The target is a DUF5655 domain-containing protein from Nitrososphaeria.

Target sequence: MSKFGFYPEKSGISFESHLEGLEEQTRALLLNLRTFIKSLGDNVIEEPRPHRIAYAKSLNFRIFVDVQPKDDSLIISIRKGRTDPLITCIVKSPSELEVIKVQISEAYSKIK

Starting nanobody, numbered sequentially along the chain: EVQLVESGGGLVQAGGSLRLSCVASGITVDGHLMAWYRQPPGNERDWVATILIEHEVYADSVKGRFTVSRDNAKNTLYLQMNSLEPEDTATYYCWDNLRNIWGQGTLVTVSS

Modelled complex:
């Protein structure tokens, strides 16, 4: 939980700050992904960090996905559980994003 | 040295089957988004299938005939091709999303 304790949004680190400098298609992918992740449940916590955005469930504060926006791509890491492999993908297209959404949904469901 | 090596291509009559293999070396591909592409003679490279963990997505032209799978113990991706048609004639490439690595390809020729 220490990861969520001291990242105030007013220190220049916000979701919106991660939109700066992105190519138009990457910006659209990030906004689409954000909407999807937040739609998974009311208990989803979004924590913007200097280089990435972490998403966790409020009950256990376990990160199930983090997103690192780059100029032309999103680097997405997904955690389902200790015994599951870490899933890391570089997403540049909507079709790649759709495959990733399935894995994010499963990770959200498995995180206790 | 990190590489992907495809094999299993060859000449087959229409209606036949082939199984392609893609062996990864120098990296472990468990948890990687991976895909098969194909390049018909004189044409651009077309997407065939994608796999991430146990989720698979196929191009419409191959649905019901092709199956992508993986064996993590052998660090190998497979493409089972059934009910082959002359239009499936192409060089088939394996791709790893995270490292942006392509294999050198294996030629599949389907005769009528």
């Amino acid at each position: 939980m220490s990861k969520f304790g001291f990242y105030p949004e007013k220190s220049g680190i916000s979701f919106e700050s991660h939109l700066e400098g992105l190519e138009e298609q990457t910006r659209a992918l990030l906004l689409n992904l954000r909407t999807f992740i937040k739609s998974l449940g009311d208990n989803v916590i979004e924590e913007p960090r200097p280089h990435r955005i972490a998403y966790a469930k409020s009950l256990n504060f376990r990160i199930f996905v983090d997103v690192q926006p780059k100029d032309d791509s999103l680097i997405i890491s997904i955690r389902k559980g200790r015994t599951d492999p870490l899933i890391t993908c570089i997403v540049k297209s909507p079709s790649e994003l759709e495959v990733i959404k399935v894995q994010i949904s499963e990770a959200y469901s498995k995180i206790k | 040295e990190v590489q992907l090596v495809e094999s299993g291509g060859g000449l087959v009559q229409a209606g036949g089957s082939l199984r392609l293999s893609c062996v990864a070396s120098g990296i472990t591909v468990d948890g990687h988004l991976m895909a098969w592409y194909r390049q018909p003679p004189g044409n651009e490279r077309d997407w065939v299938a994608t796999i991430l963990i146990e989720h698979e997505v196929y191009a419409d032209s191959v649905k019901g005939r092709f199956t992508v799978s993986r064996d993590n113990a052998k660090n190998t991706l497979y493409l089972q091709m059934n009910s082959l048609e002359p239009e499936d004639t192409a060089t088939y490439y394996c791709w790893d999303n995270l490292r942006n690595i392509w294999g050198q390809g294996t030629l599949v020729t389907v005769s009528s």

All structures and binding changes described here come from computational prediction, not from laboratory measurement.

In the first trial, L98->N is predicted to reduce affinity relative to the starting design, which serves as the baseline. The replacement makes a hydrophobic CDR3 side chain polar. Neither version settles into a reliable position on the target, so contacts cannot explain the difference.

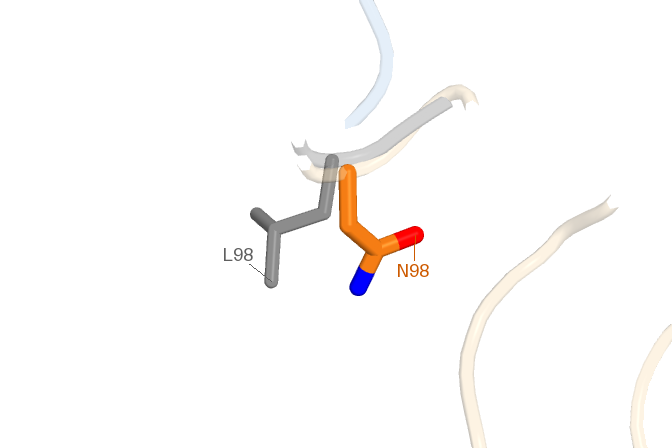
L98->N with the old binder overlaid and no target residue near enough to draw; close-ups show old side chains in gray, new ones in orange and target residues in blue. Here and below, any dashes link polar atoms that lie close in one sampled model; the text follows the consensus of the predictions, so the two can differ.

Predicted binding with L52->S + N97->I + L98->K worsens. CDR2 loses a hydrophobic side chain, while CDR3 trades an amide for a hydrocarbon and gains a positive charge. The placement remains uncertain, and the effects cannot be separated.

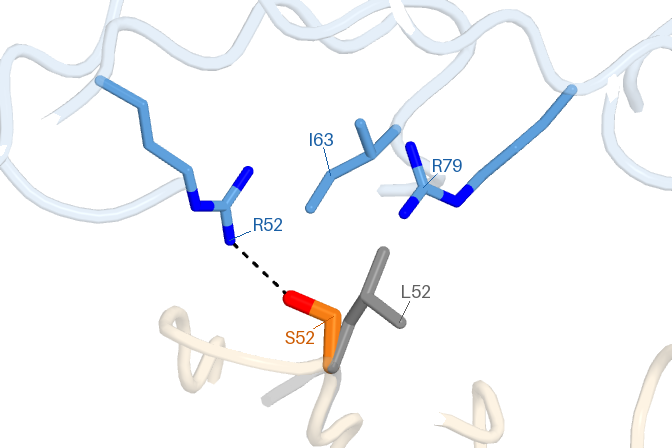
L52->S, with the old binder overlaid, near target R52, I63 and R79.

The next trial examines D30->N + N97->L + L98->V, and the prediction is reduced binding. Removing a charge from CDR1 and making CDR3 more hydrophobic still yields no dependable interface to interpret.

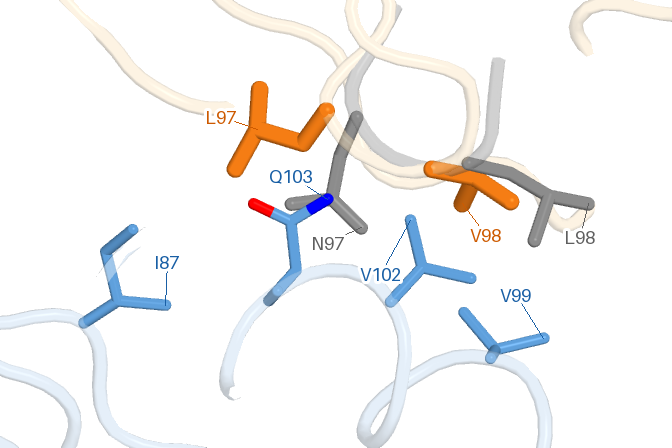
N97->L + L98->V, with the old binder overlaid, near target I87, V99, V102 and Q103.

L52->Y + I53->V + E54->P is a probable impairment in the model. It reshapes CDR2 with an aromatic ring, a smaller branched side chain and a rigid proline, but the binding mode stays unresolved. The starting design remains the baseline.

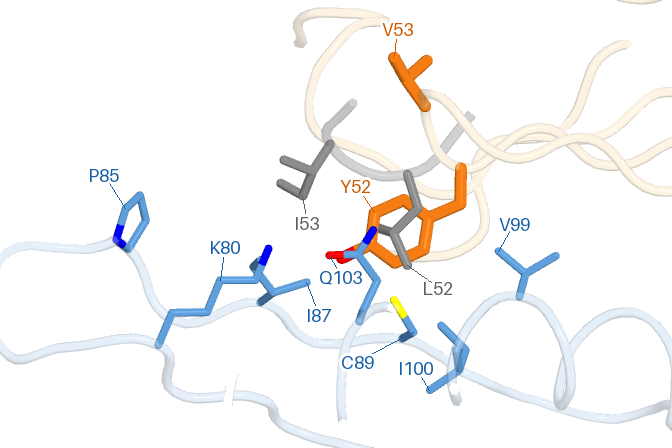
L52->Y + I53->V near target K80, P85, I87, C89, V99, I100 and Q103.

With D30->F, the binder appears to bind more tightly in the prediction. The complex now has a well-defined arrangement, in which the new CDR1 phenylalanine rests against target P85. An aromatic face suits the nonpolar proline ring better than a carboxylate does, which may help anchor the loop. This variant becomes the baseline.

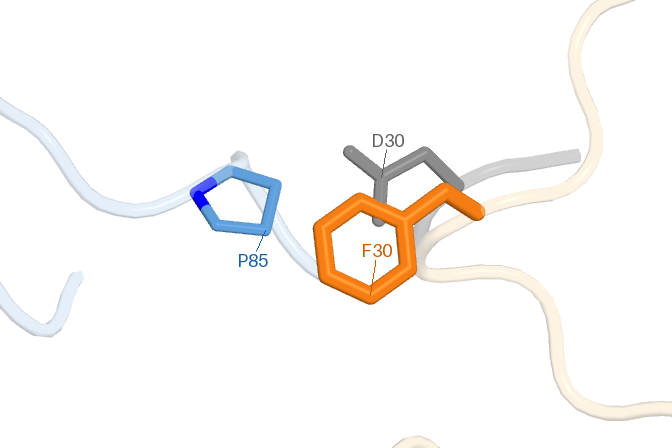
D30->F beside target P85.

G31->D + L33->M, compared with that baseline, is predicted to enhance affinity. In CDR1, glycine 31 only grazes target L86, I87 and T88, whereas aspartate lies against P85. Leucine 33 contacts target C89, and the longer, flexible methionine keeps that contact while reaching E96, V99 and I100 on the target's helix. Bridging strand and helix plausibly helps, although neither replacement is tested alone. Both are carried forward.

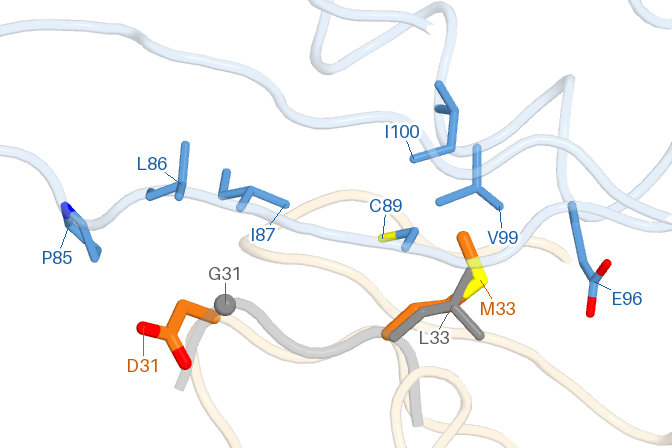
G31->D + L33->M with target P85, L86, I87, C89, E96, V99 and I100.

Modelled binding with H55->T improves. Both residues at this CDR2 position contact target V99 and V102, but threonine adds a hydrogen bond to target Q103. Its methyl and hydroxyl groups seem suited to a surface where valines adjoin an amide. Although binder M33 loses contact with target I100, T55 joins the baseline.

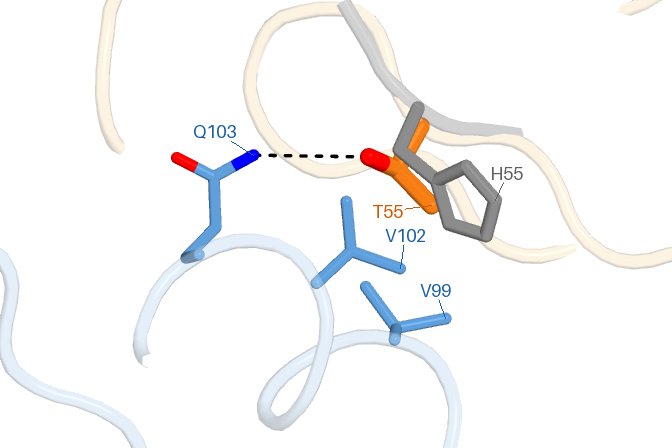
H55->T with target V99, V102 and Q103.

For N97->T, the prediction is greatly reduced binding. In the baseline, this CDR3 asparagine lies against target I90 and hydrogen-bonds to its backbone. With threonine, the binder can no longer be placed reliably. The shorter, branched side chain probably cannot reproduce the amide's bond to the strand, and N97 is retained.

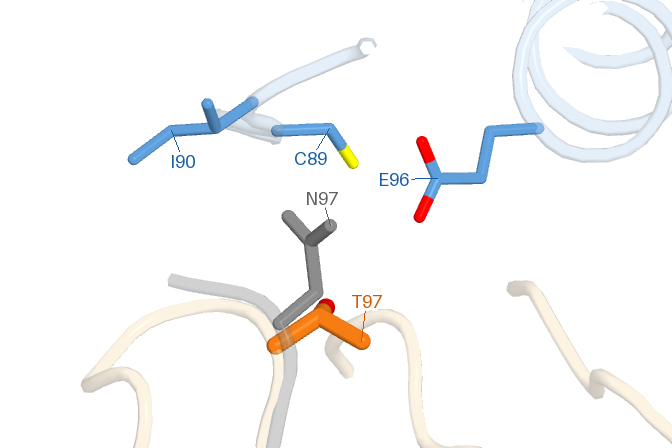
N97->T, overlaid on the earlier complex, near target C89, I90 and E96.

D31->N is a probable improvement in computed binding. The aspartate's contact with target P85 gives way to a hydrogen bond with the backbone of target L86. Asparagine is nearly the same size but is neutral and can donate hydrogen bonds, which may fit this loop better. N31 enters the baseline.

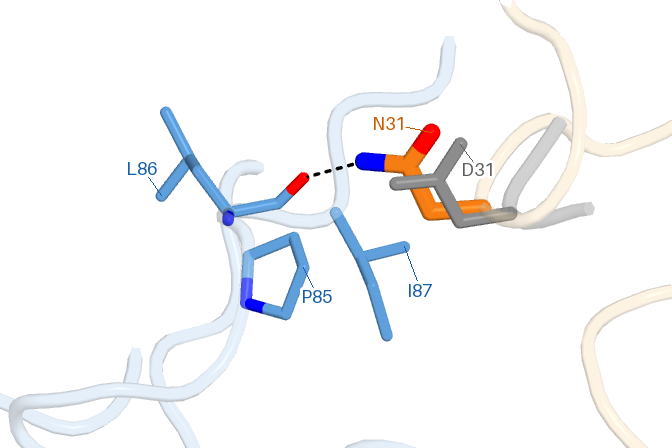
D31->N with target P85, L86 and I87.

With F30->I + I53->A, the binder is expected to bind less tightly. Isoleucine 30 does not maintain the phenylalanine's contact with target P85. In CDR2, isoleucine 53 sits against target I87 and Q103, whereas alanine only brushes K80 and Q103. Binder N31 gains contact with target I87, and binder E54 forms a salt bridge with target K80, but these apparently do not offset the lost packing. Neither replacement is kept.

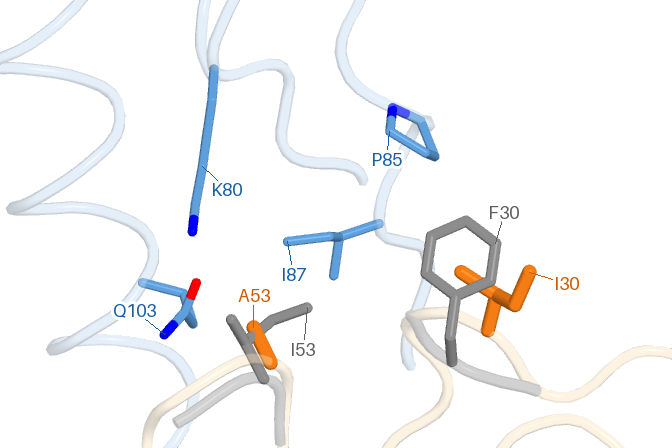
F30->I + I53->A with target K80, P85, I87 and Q103.

V29->I + I53->Y + E56->T is predicted to enhance affinity. Tyrosine 53 covers the same target residues as isoleucine, I87 and Q103, with a broader ring. Binder positions 29 and 56 have no persistent target contact before or after. Elsewhere, framework W47 gains contact with target S95, while binder L52 loses target C89 and binder T55 loses its hydrogen bond to Q103. These mixed changes do not clearly explain the gain, and all three replacements pass into the baseline together.

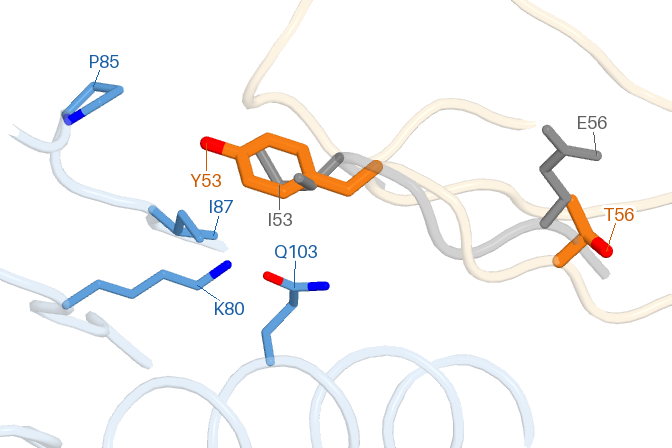
I53->Y + E56->T with target K80, P85, I87 and Q103.

Predicted binding with L52->V + Y53->S + N97->V worsens sharply. In the baseline, binder L52 nestles among target I87, V99, I100 and Q103, with Y53 alongside. The variant shrinks both side chains, removes the amide that bonds to target I90, and has no dependable position on the target. Given the N97->T result, position 97 could account for this alone, so the cost of the CDR2 changes is unknown.

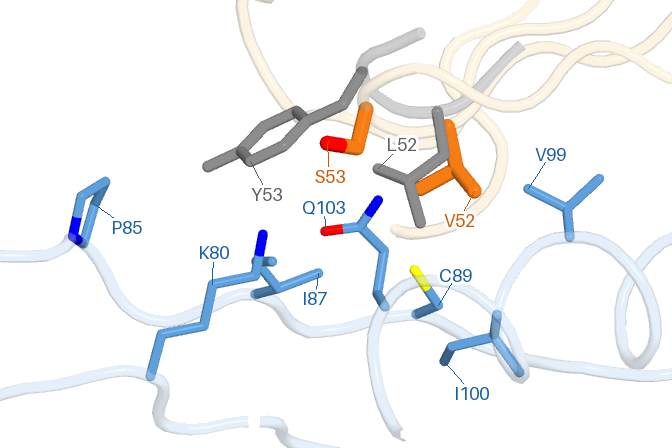
L52->V + Y53->S, overlaid on the earlier complex, near target K80, P85, I87, C89, V99, I100 and Q103.

A trial of L52->F gives a prediction of much weaker binding. Phenylalanine keeps the leucine's partners and adds target C89, but binder N31 loses its hydrogen bond to the L86 backbone. The ring may be too bulky for the space between strand and helix, shifting the binder enough to disturb CDR1. The baseline keeps leucine.

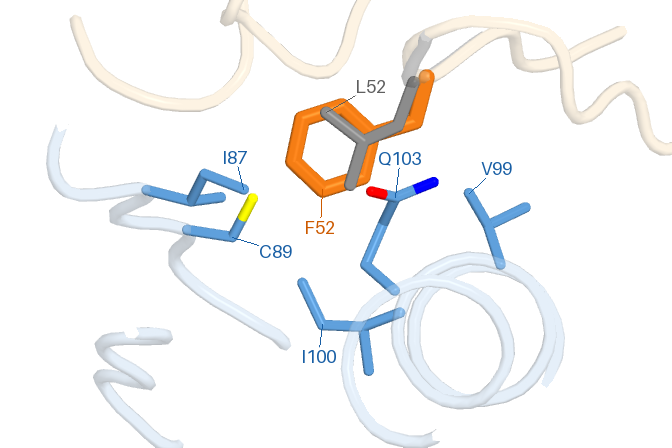
L52->F with target I87, C89, V99, I100 and Q103.

L98->F is, by prediction, a severe impairment. Both side chains contact target T88, while binder L52 loses contact with target I100 in the variant. The rigid ring may alter how the binder sits, but the contacts do little to explain so large a drop. L98 stays.

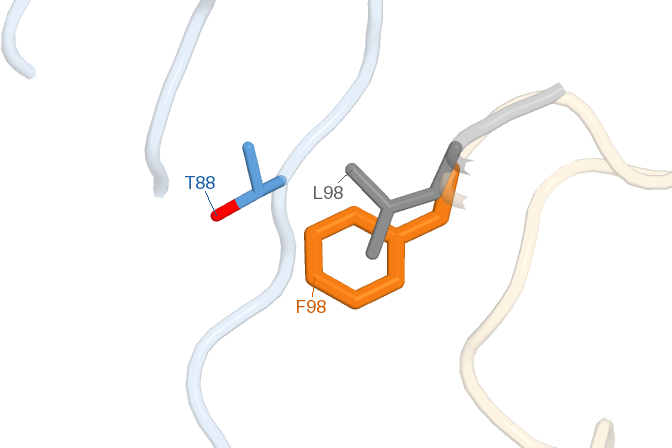
L98->F beside target T88.

With N97->S, the binder appears to bind far less tightly in the model, and its placement becomes uncertain. Serine, like threonine, offers a short hydroxyl side chain in place of the amide that bonds to target I90. Branching alone therefore seems an inadequate explanation for the threonine result, and the amide's reach and geometry probably matter. The baseline is unchanged.

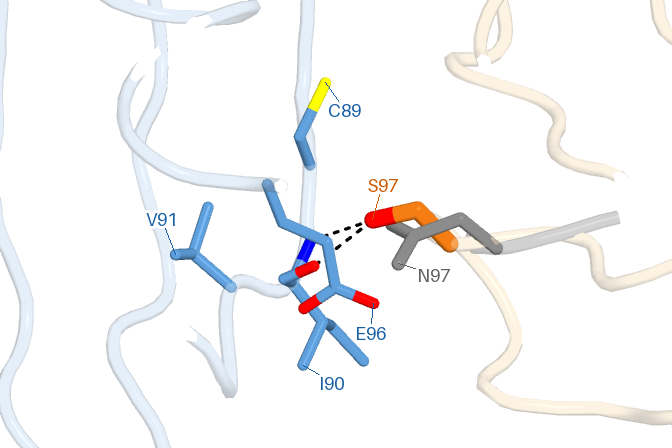
N97->S near target C89, I90, V91 and E96.

N31->S + L52->F + N97->D is predicted to reduce affinity greatly, leaving no well-defined interface. It alters both asparagines that bond to the target backbone and repeats the unfavorable L52->F. Aspartate matches asparagine in shape but lacks its side-chain hydrogen-bond donor, although this combination cannot isolate that effect.

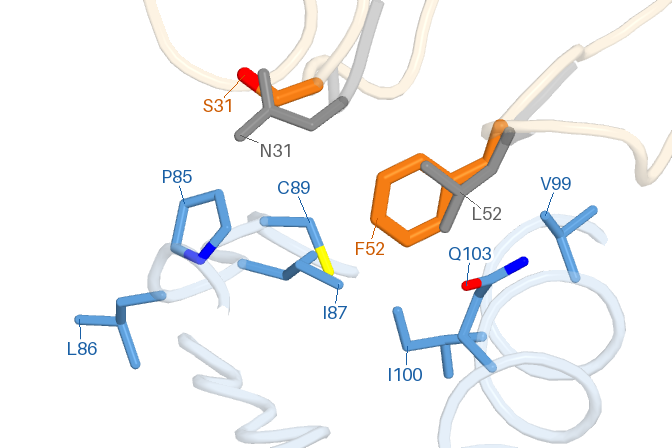
N31->S + L52->F with target P85, L86, I87, C89, V99, I100 and Q103.

The best design overall carries V29->I + D30->F + G31->N + L33->M + I53->Y + H55->T + E56->T. It has a confidently modelled interface and is predicted to bind far better than the starting nanobody.

Final sequence: EVQLVESGGGLVQAGGSLRLSCVASGITIFNHMMAWYRQPPGNERDWVATILYETTVYADSVKGRFTVSRDNAKNTLYLQMNSLEPEDTATYYCWDNLRNIWGQGTLVTVSS

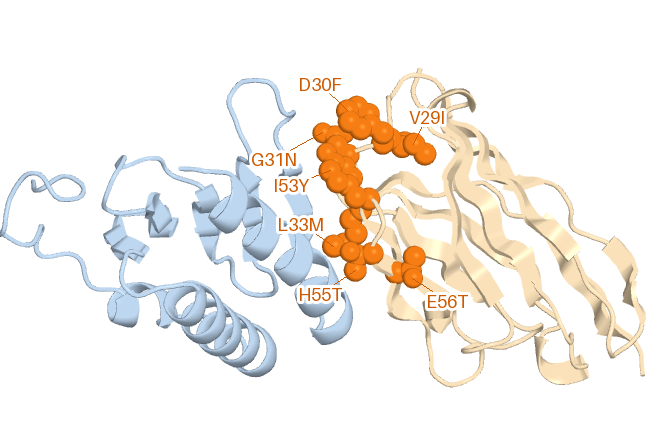
The final complex, with the target in pale blue, the binder in pale orange and side chains that differ from the start as orange spheres.

The predictions favor a binder that covers the target's loop and strand from P85 to I90 together with the neighboring helix from S95 to Q103. Along the loop and strand, they favor an aromatic residue at binder position 30 against P85, leucine at 98 against T88, and asparagines at 31 and 97 bonding to the backbones of L86 and I90. Between strand and helix, the preferred design places methionine at 33 against C89, E96 and V99, leucine at 52 against I87, V99, I100 and Q103, and tyrosine at 53 against I87 and Q103. Support for M33 and Y53 comes only from combined replacements. On the helix, the compact binder T55 meets V99 and V102, with binder V57 also contacting V99 and binder W47 contacting S95.

The predictions disfavor aspartate relative to phenylalanine at 30 and asparagine at 31, shrinking positions 30 and 53 together, and enlarging either leucine 52 or 98 to phenylalanine. Binder N97 appears especially sensitive, since every variant that replaces it is predicted to bind worse.